# Shaping a nanobody against a RelE/ParE toxin

An arginine projects from a helix of the target, offering a charged tip and a long hydrocarbon stem beside a patch of leucines. The target is a type II toxin-antitoxin system RelE/ParE family toxin from Alphaproteobacteria, and the binder is a 122-residue nanobody.

Target sequence: MKRTVRLTQTARRDLLRLEDFLAEKSPEAANRAMNALSGALLSLGEHAERGRPAQEPGLRQINVPFGNSGYVIRYRIGPSAVVVTRVKHARER

Starting binder: QVQLVESGGGMVQPGGSLRLSCAASGFMLMTYNMSWVRRAPGKGPEWVSTITWDGDKTYYADSVKGRFTISRDNAKNTLYLQMNSLKPEDTALYYCARNSPDSVMGLDVDHWGQGTQVTVSS

In silico complex, binder last:
Amino acid sequence: MKRTVRLTQTARRDLLRLEDFLAEKSPEAANRAMNALSGALLSLGEHAERGRPAQEPGLRQINVPFGNSGYVIRYRIGPSAVVVTRVKHARER
Amino acid sequence: QVQLVESGGGMVQPGGSLRLSCAASGFMLMTYNMSWVRRAPGKGPEWVSTITWDGDKTYYADSVKGRFTISRDNAKNTLYLQMNSLKPEDTALYYCARNSPDSVMGLDVDHWGQGTQVTVSS
């Protein structure tokens, strides 16, 4: 079943922060990272069940490898939508 | 390297339709409010339409309400403007515009495309 992928305001702000941080260091790296994140986010429309349970009840997460680190996308599966609640650098707590 | 590349312009008779596309790269379309702005010959920029980052709200200039529809396809990272019932006064260079993250709507734009020409004449 295909679901719409939606962002909370917090997840949107997470993505904007990550984009700004990466662009400040390397515009090329920022572009590659945003492509990887975009692909992973869109994949949740059909493949949301592949994520591992997160610490918070009812939430799941997937890892997005990038360079020598990566990102974590945290989300909830709803009836018609996957709601992304956080996007964090893998080293963030 | 933010890029916005518009396409789909052309010549059309009054009453006709066109669909403009704006291919975005270097950022995720789904995190920005996006706008269409047009510039008619000899005139300054005129805001046409805005869609919010989550797609919940769309806004239109009075001159195009009911005739134009803004939309987005996040999978293709592409913004659209469906233009119906075109009039000669819609003749303009149409720009895809990325709104600043702090902008609610309007002309607070941090990146522009090159524009695509729409000409409506008999």

Every structure and outcome here expresses a computed view of the interface, and none comes from an experiment. Numbering runs sequentially along each chain rather than by an antibody scheme. Each step changes the running best binder, and its changes carry forward only where stated.

## CDR1 and the target's helices

Problem: Binder Tyr32 rests on target Leu16 and hydrogen-bonds to Glu19. What happens to affinity when Tyr32Arg is introduced?

Solution: Predicted affinity rises, and this variant becomes the running best. Arg32 only grazes Leu16, but binder Asp102 gains a salt bridge to target Arg12, so the benefit may be indirect.

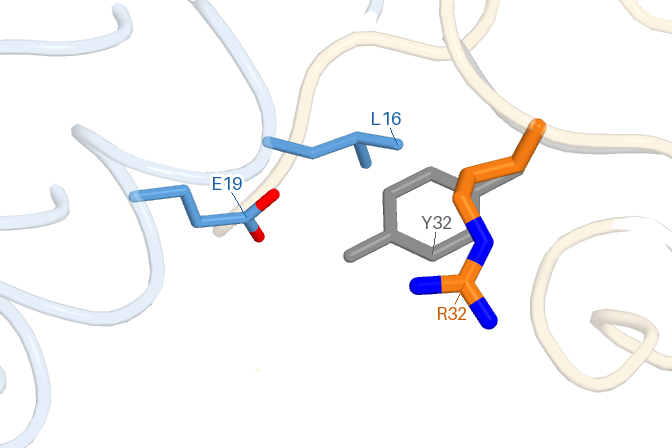
Tyr32Arg, with the old side chain gray, the new one orange, and target Leu16 and Glu19 blue. Here and below, any dashes link polar atoms that lie close in one sampled model; the text counts only contacts that most of the models share.

Problem: Binder Gly26 skims target Glu19 and Asn31, while Asp56 in CDR2 forms a salt bridge with target Arg6. Is Gly26Leu/Asp56Glu a weaker or stronger partner?

Solution: Apparently neither, by prediction, so the running best stands. Leu26 leans on Asn31, binder Gln1 reaches target Pro27, and Glu56 preserves the charge and the bridge. The added packing seems to matter little.

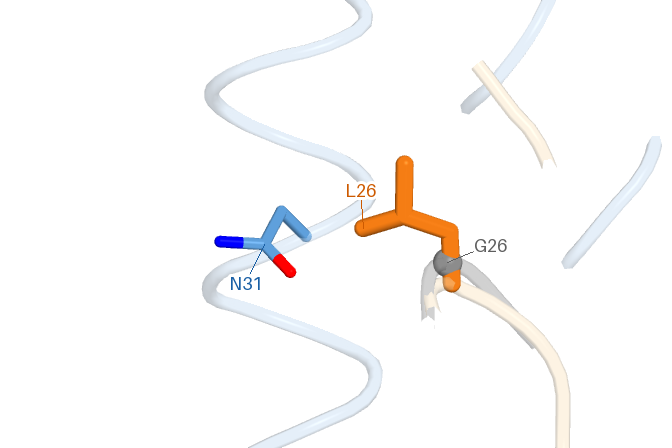
Gly26Leu beside target Asn31.

Problem: Binder Thr31 has a backbone hydrogen bond to target Arg12 and lies against Leu15 and Leu16. Pro101 in CDR3 brushes Arg12. Should Thr31Ile/Pro101Gly be avoided?

Solution: Not necessarily; it is predicted to be neutral, and is not kept. Ile31 retains those contacts and adds packing on Arg12, to which Gly101 makes a backbone hydrogen bond. Binder Met28 and Arg32 gain polar links to target Glu19, while target Leu41 passes from binder Met28 to Met30. The rearrangement brings no evident net gain.

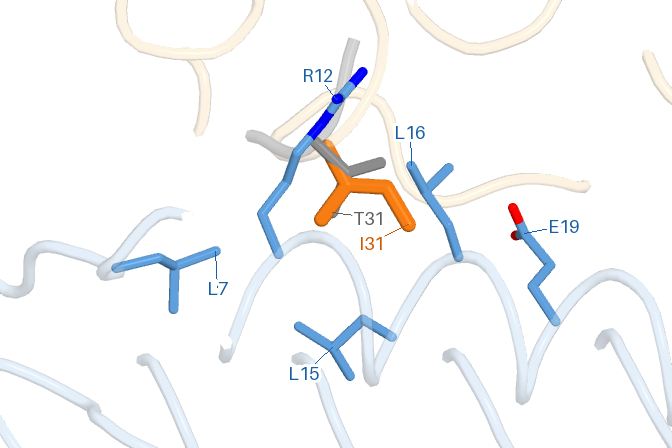
Thr31Ile among target Arg12, Leu15 and Leu16.

Problem: Binder Gly26 skims target Glu19 and Asn31, and binder Met28 nestles among target Leu15, Met34, Leu37, Ser38 and Leu41. Tighter or looser binding after Gly26Thr/Met28Glu?

Solution: Far looser, as modelled, with no reliable placement of the binder. Burying a carboxylate in a greasy pocket is a likely cause, though this step does not separate the two changes.

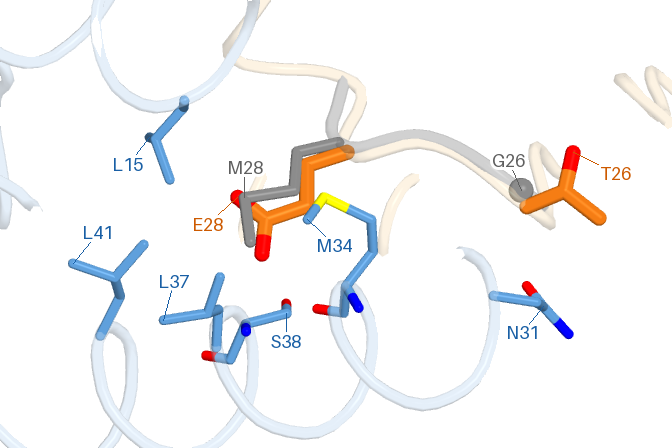
Gly26Thr/Met28Glu laid onto the earlier pose, near target Leu15, Asn31, Met34 and Leu41.

## Around target Leu7 and Glu19

Problem: Binder Trp53, in CDR2, lies against target Leu7, Gln9 and Arg12. Does Trp53Ser improve, impair or maintain binding?

Solution: It is expected to impair binding severely. No convincing complex emerges, probably because serine cannot replace a broad ring spanning the target's strand and helix.

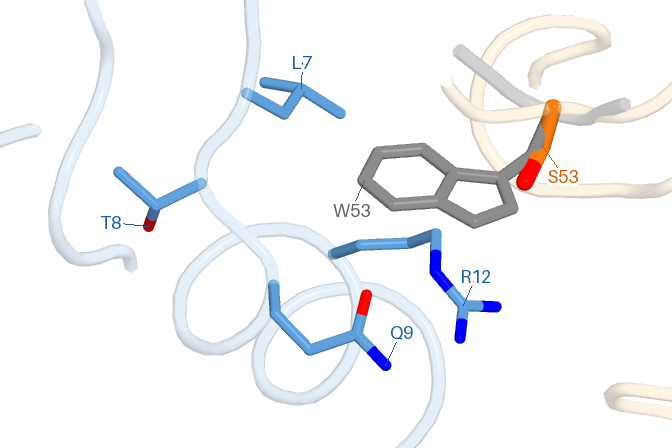
Trp53Ser beside target Leu7, Gln9 and Arg12.

Problem: Binder Met30, in CDR1, contacts Leu7 on the target's strand. What happens to affinity with Met30Trp?

Solution: Computed affinity falls sharply, and the binder's position becomes uncertain. A rigid indole may not fit where flexible methionine does.

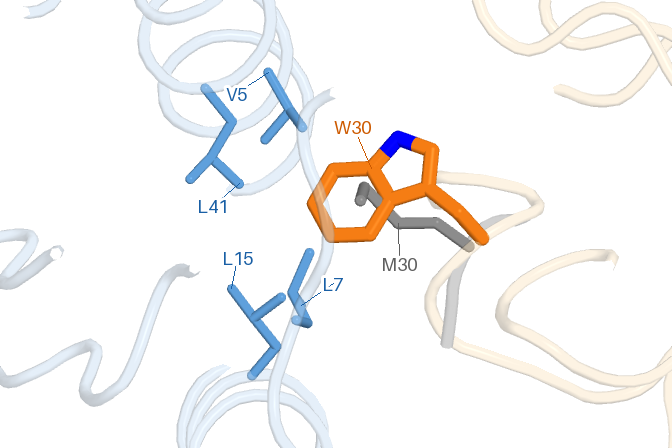
Met30Trp among target Val5, Leu7, Leu15 and Leu41.

Problem: Binder Phe27 makes only glancing contact with target Glu19. Is the Phe27Arg variant a weaker or stronger partner?

Solution: Much weaker, the prediction suggests. Arg27 forms a salt bridge with Glu19, packs and hydrogen-bonds with target Asn31, and makes a backbone hydrogen bond to Asn35. Binder Thr31 gains packing on target Arg12, but Trp53 loses target Gln9. Phenylalanine may support the shape of CDR1 in a way that new polar contacts cannot make up for.

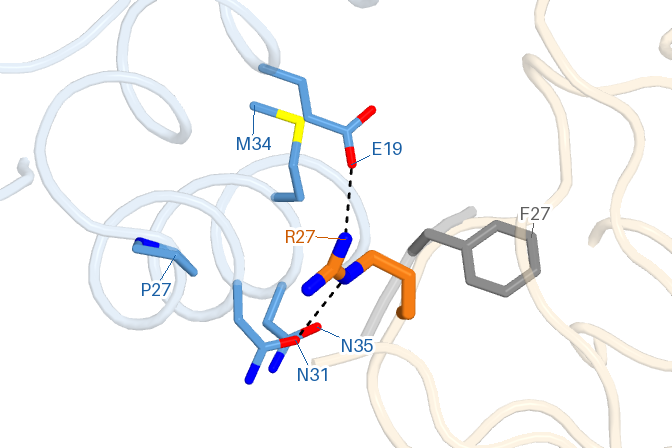
Phe27Arg near target Glu19, Asn31 and Asn35, with the old binder laid onto the new pose.

Problem: Binder Met30 contacts target Leu7, and binder Arg32 grazes target Leu16. Should Met30Ile/Arg32Trp be avoided?

Solution: Yes, predicted binding drops. Ile30 still meets Leu7 and Trp32 settles on Leu16, so the contacts do not explain the loss, and neither change can be singled out.

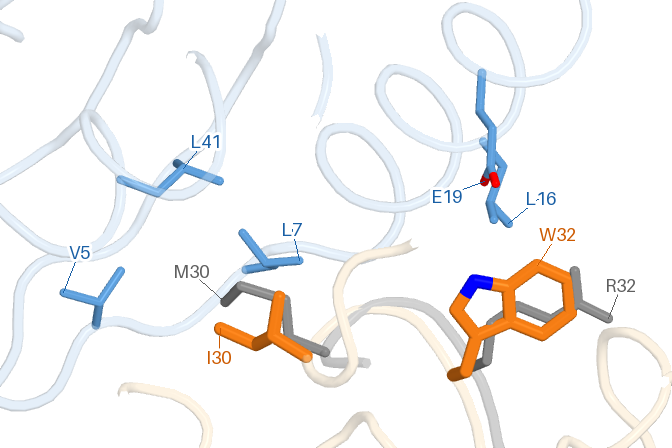
Met30Ile/Arg32Trp with target Leu7, Leu16 and Glu19.

Problem: Binder Met28 fills the pocket around target Leu15 and Met34, while binder Thr31 engages target Arg12, Leu15 and Leu16. Tighter or looser after Met28His/Thr31Val?

Solution: Much looser, by prediction. Val31 keeps threonine's contacts. His28 hydrogen-bonds to the Met34 backbone and touches target Met34 and Ser38, but leaves the pocket's leucines, and binder Trp53 loses target Gln9. A polar ring in that pocket is the likelier cause, although it is not tested alone.

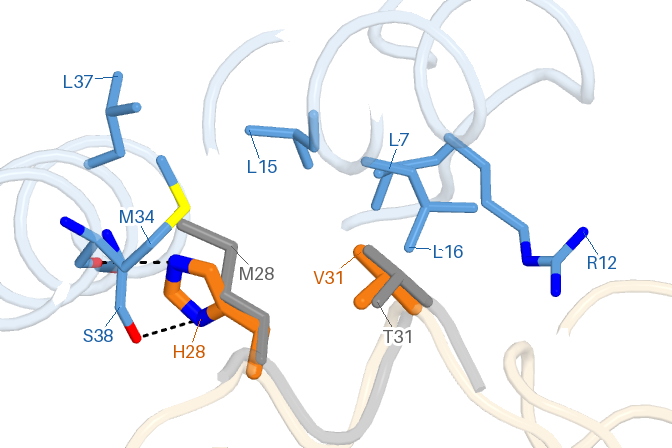
Met28His/Thr31Val among target Arg12, Leu15, Met34 and Ser38.

Problem: Binder Met30 sits against target Leu7. Is Met30Gly likely to improve, impair or maintain binding?

Solution: A large impairment is predicted. Gly30 scarcely reaches Leu7 and may loosen the loop. Taken with the tryptophan result, this suggests a space suited to a medium-sized hydrophobic side chain.

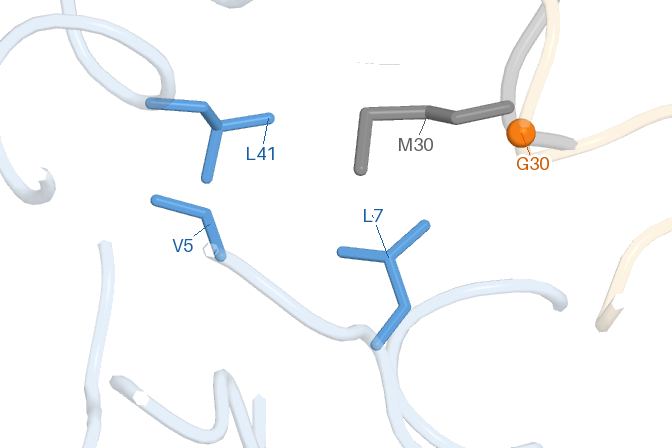
Met30Gly near target Val5, Leu7 and Leu41.

Problem: Binder Trp53 covers target Leu7, Gln9 and Arg12. What happens to affinity when Trp53Leu is introduced?

Solution: Modelled affinity falls steeply, and no dependable pose remains. Hydrophobicity alone seems insufficient, so the size and flatness of the indole probably matter.

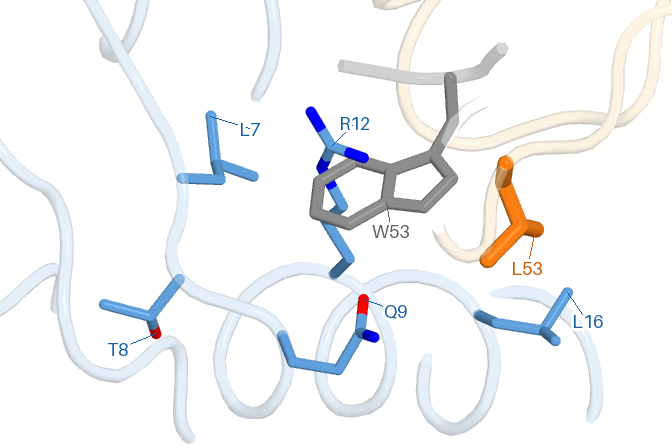
Trp53Leu beside target Leu7, Gln9 and Arg12.

## CDR3 and the pocket between the helices

Problem: Binder Arg98, in CDR3, just brushes target Glu19. Is Arg98Ser a weaker or stronger partner?

Solution: Far weaker, it appears from the model. Ser98 has no lasting target contact. Binder Arg32 gains a salt bridge to Glu19 and binder Pro101 a backbone hydrogen bond to target Arg12, but Asp102 loses its bridge to that arginine. Arg98 may help hold CDR3 in shape.

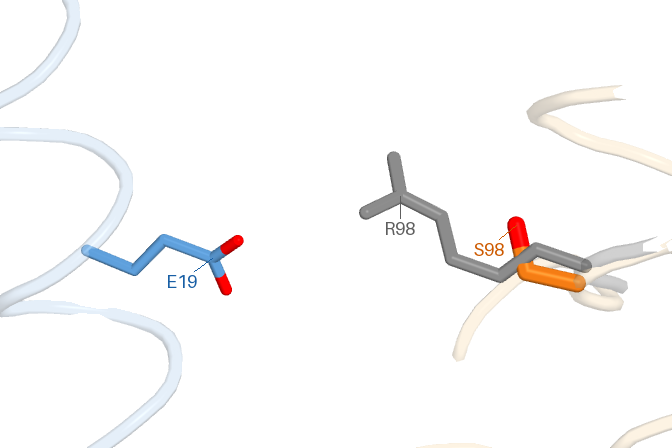
Arg98Ser near target Glu19.

Problem: Binder Met28 contacts target Leu15, Met34, Leu37, Ser38 and Leu41, whereas Val104 in CDR3 has no steady target contact. Should Met28Val/Val104Thr be avoided?

Solution: No, it greatly boosts predicted binding and joins Tyr32Arg in the running best. Val28 keeps only Leu15 and Met34, and Thr104 stays off the target. Binder Gly26 and Phe27 gain backbone hydrogen bonds to target Asn35 and Ser38 respectively, and binder Thr31 adds packing on target Arg12. A shorter side chain may let CDR1 settle closer, though Thr104 could also contribute.

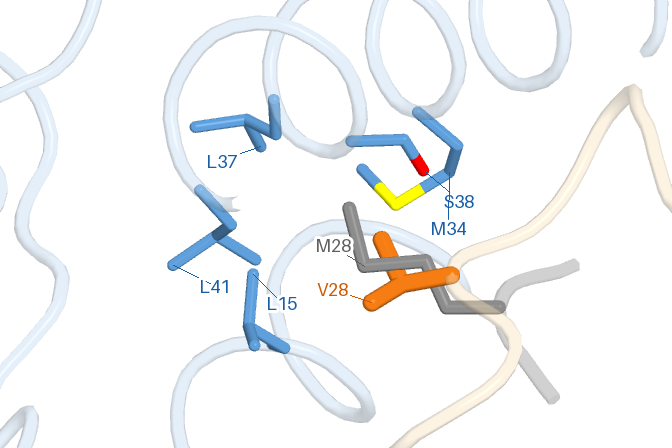
Met28Val among target Leu15, Met34, Leu37, Ser38 and Leu41.

Problem: Binder Val28 touches target Leu15 and Met34, and binder Ser100 has no persistent target contact. Tighter or looser after Val28Met/Ser100Arg?

Solution: Looser, as computed. Met28 regains target Leu37 and Ser38, and Arg100 finds no steady partner on the target. Backbone hydrogen bonds vanish from binder Gln1 to target Asn31, and from binder Gly26 to Asn31 and Asn35. This fits methionine propping the loop away, but Arg100 may share the blame.

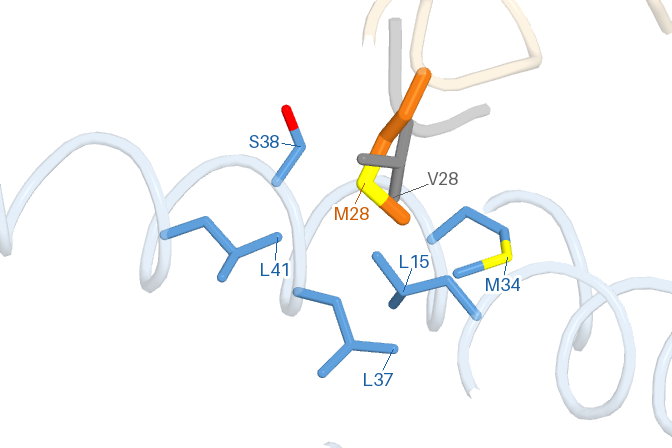
Val28Met among target Leu15, Met34, Leu37 and Ser38.

Problem: Binder Thr31 presses on target Arg12, Leu15 and Leu16, and binder Asp102 now forms salt bridges with target Arg12 and Arg13. Does Thr31Gly/Asp102Gln improve, impair or maintain binding?

Solution: It is predicted to impair binding greatly. Gly31 keeps only the backbone hydrogen bond to Arg12, Gln102 disengages, and binder Phe27 loses its bond to target Ser38. New contacts from binder Val28 and Arg32 do not compensate. Lost packing and lost charge pairing are both plausible causes.

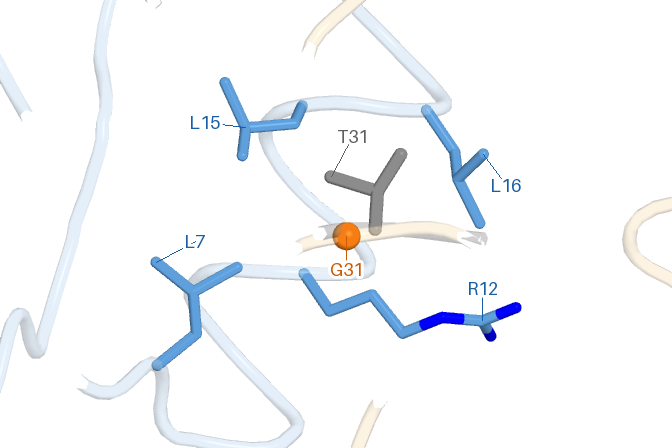
Thr31Gly beside target Arg12, Leu15 and Leu16.

## Aromatic positions in CDR1 and CDR2

Problem: Binder Phe27 has a backbone hydrogen bond to target Ser38, and binder Val28 meets target Leu15 and Met34. Is Phe27Tyr/Val28Tyr a weaker or stronger partner?

Solution: Much weaker, by prediction. Tyr27 packs and hydrogen-bonds with target Glu19, while Tyr28 shifts to target Ser38 and Leu41. The backbone bonds to target Asn31, Asn35 and Ser38 disappear. Bulk at position 28 may displace the loop, although either change could be responsible.

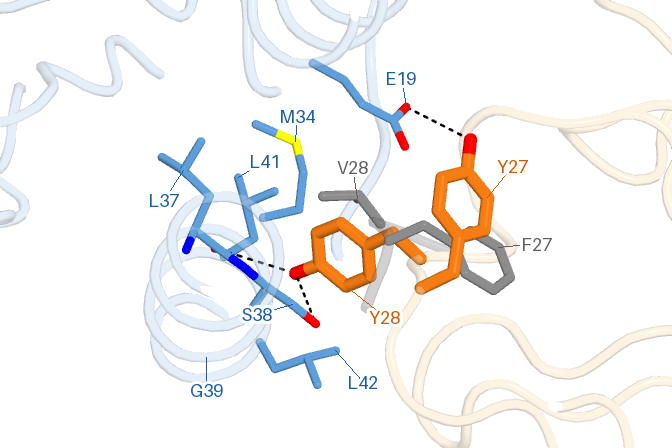
Phe27Tyr/Val28Tyr near target Glu19, Met34, Ser38 and Leu41.

Problem: Binder Phe27 engages target Ser38 through a backbone hydrogen bond. Should Phe27Leu be avoided?

Solution: Yes, modelled binding drops. Leu27 loses that bond and merely skims target Asn31, which no longer bonds to binder Gln1. Binder Val28 trades target Leu15 for Ser38, and Asp102 loses target Arg13. These scattered effects again suggest that the phenyl ring positions the loop.

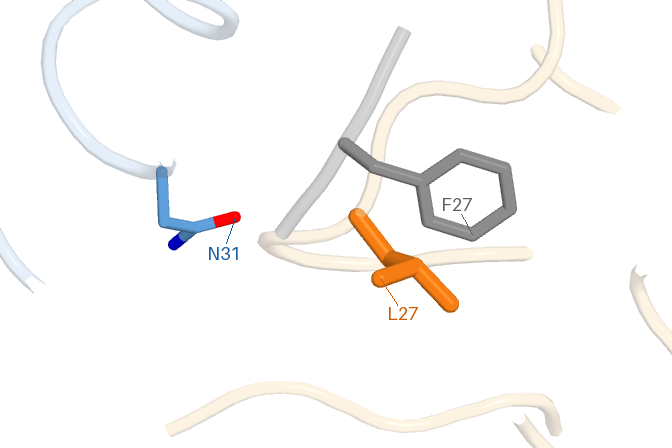
Phe27Leu near target Asn31, with the old binder laid onto the new pose.

Problem: Binder Trp53 rests on target Leu7, Gln9 and Arg12. Should Trp53Gln be avoided?

Solution: Yes, predicted binding drops sharply. Gln53 packs and hydrogen-bonds with Arg12 but gives up Leu7 and Gln9. Target Ser38 swaps binder Phe27 for Val28 and Asn77, and binder Asp102 loses target Arg13. As with serine and leucine, the missing ring surface is the probable cause.

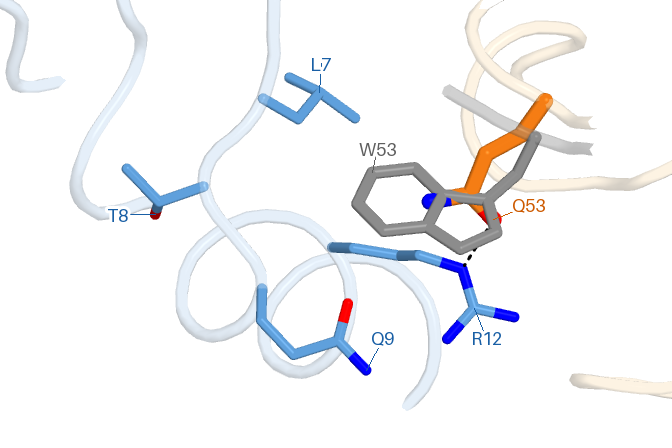
Trp53Gln beside target Leu7, Gln9 and Arg12.

## The whole interface

The overall best design is Met28Val/Tyr32Arg/Val104Thr. It is predicted to bind far better than the start, with a confidently modelled interface.

Final sequence: QVQLVESGGGMVQPGGSLRLSCAASGFVLMTRNMSWVRRAPGKGPEWVSTITWDGDKTYYADSVKGRFTISRDNAKNTLYLQMNSLKPEDTALYYCARNSPDSTMGLDVDHWGQGTQVTVSS

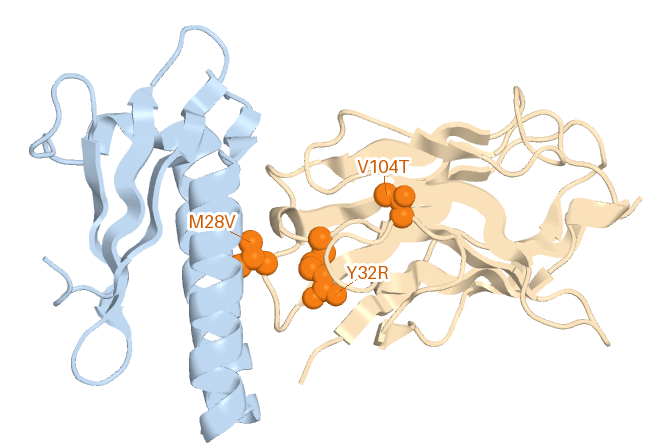
The final complex, with the target pale blue, the binder pale orange and side chains that differ from the start as orange spheres.

The predictions favor a binder with tryptophan at 53, spanning target Leu7, Gln9 and Arg12, and methionine at 30, against target Val5 and Leu7. At binder position 28 they favor compact, hydrophobic valine, which meets target Leu15 and Met34 while backbone hydrogen bonds form with target Asn31, Asn35 and Ser38. Around target Arg12, they favor a packing side chain such as threonine at binder position 31 and an acid at 102. The preferences at 28, 31 and 102 rest on paired changes and are less certain.

Binder Phe27, Arg32 and Arg98 are also favored despite little direct side-chain contact, perhaps because they shape the loops. The predictions argue against a smaller residue at 53, glycine or tryptophan at 30, and probably charged, polar or bulky residues at 28. Above all, they discourage gaining new contacts at the expense of the fit that seats the loops on the target.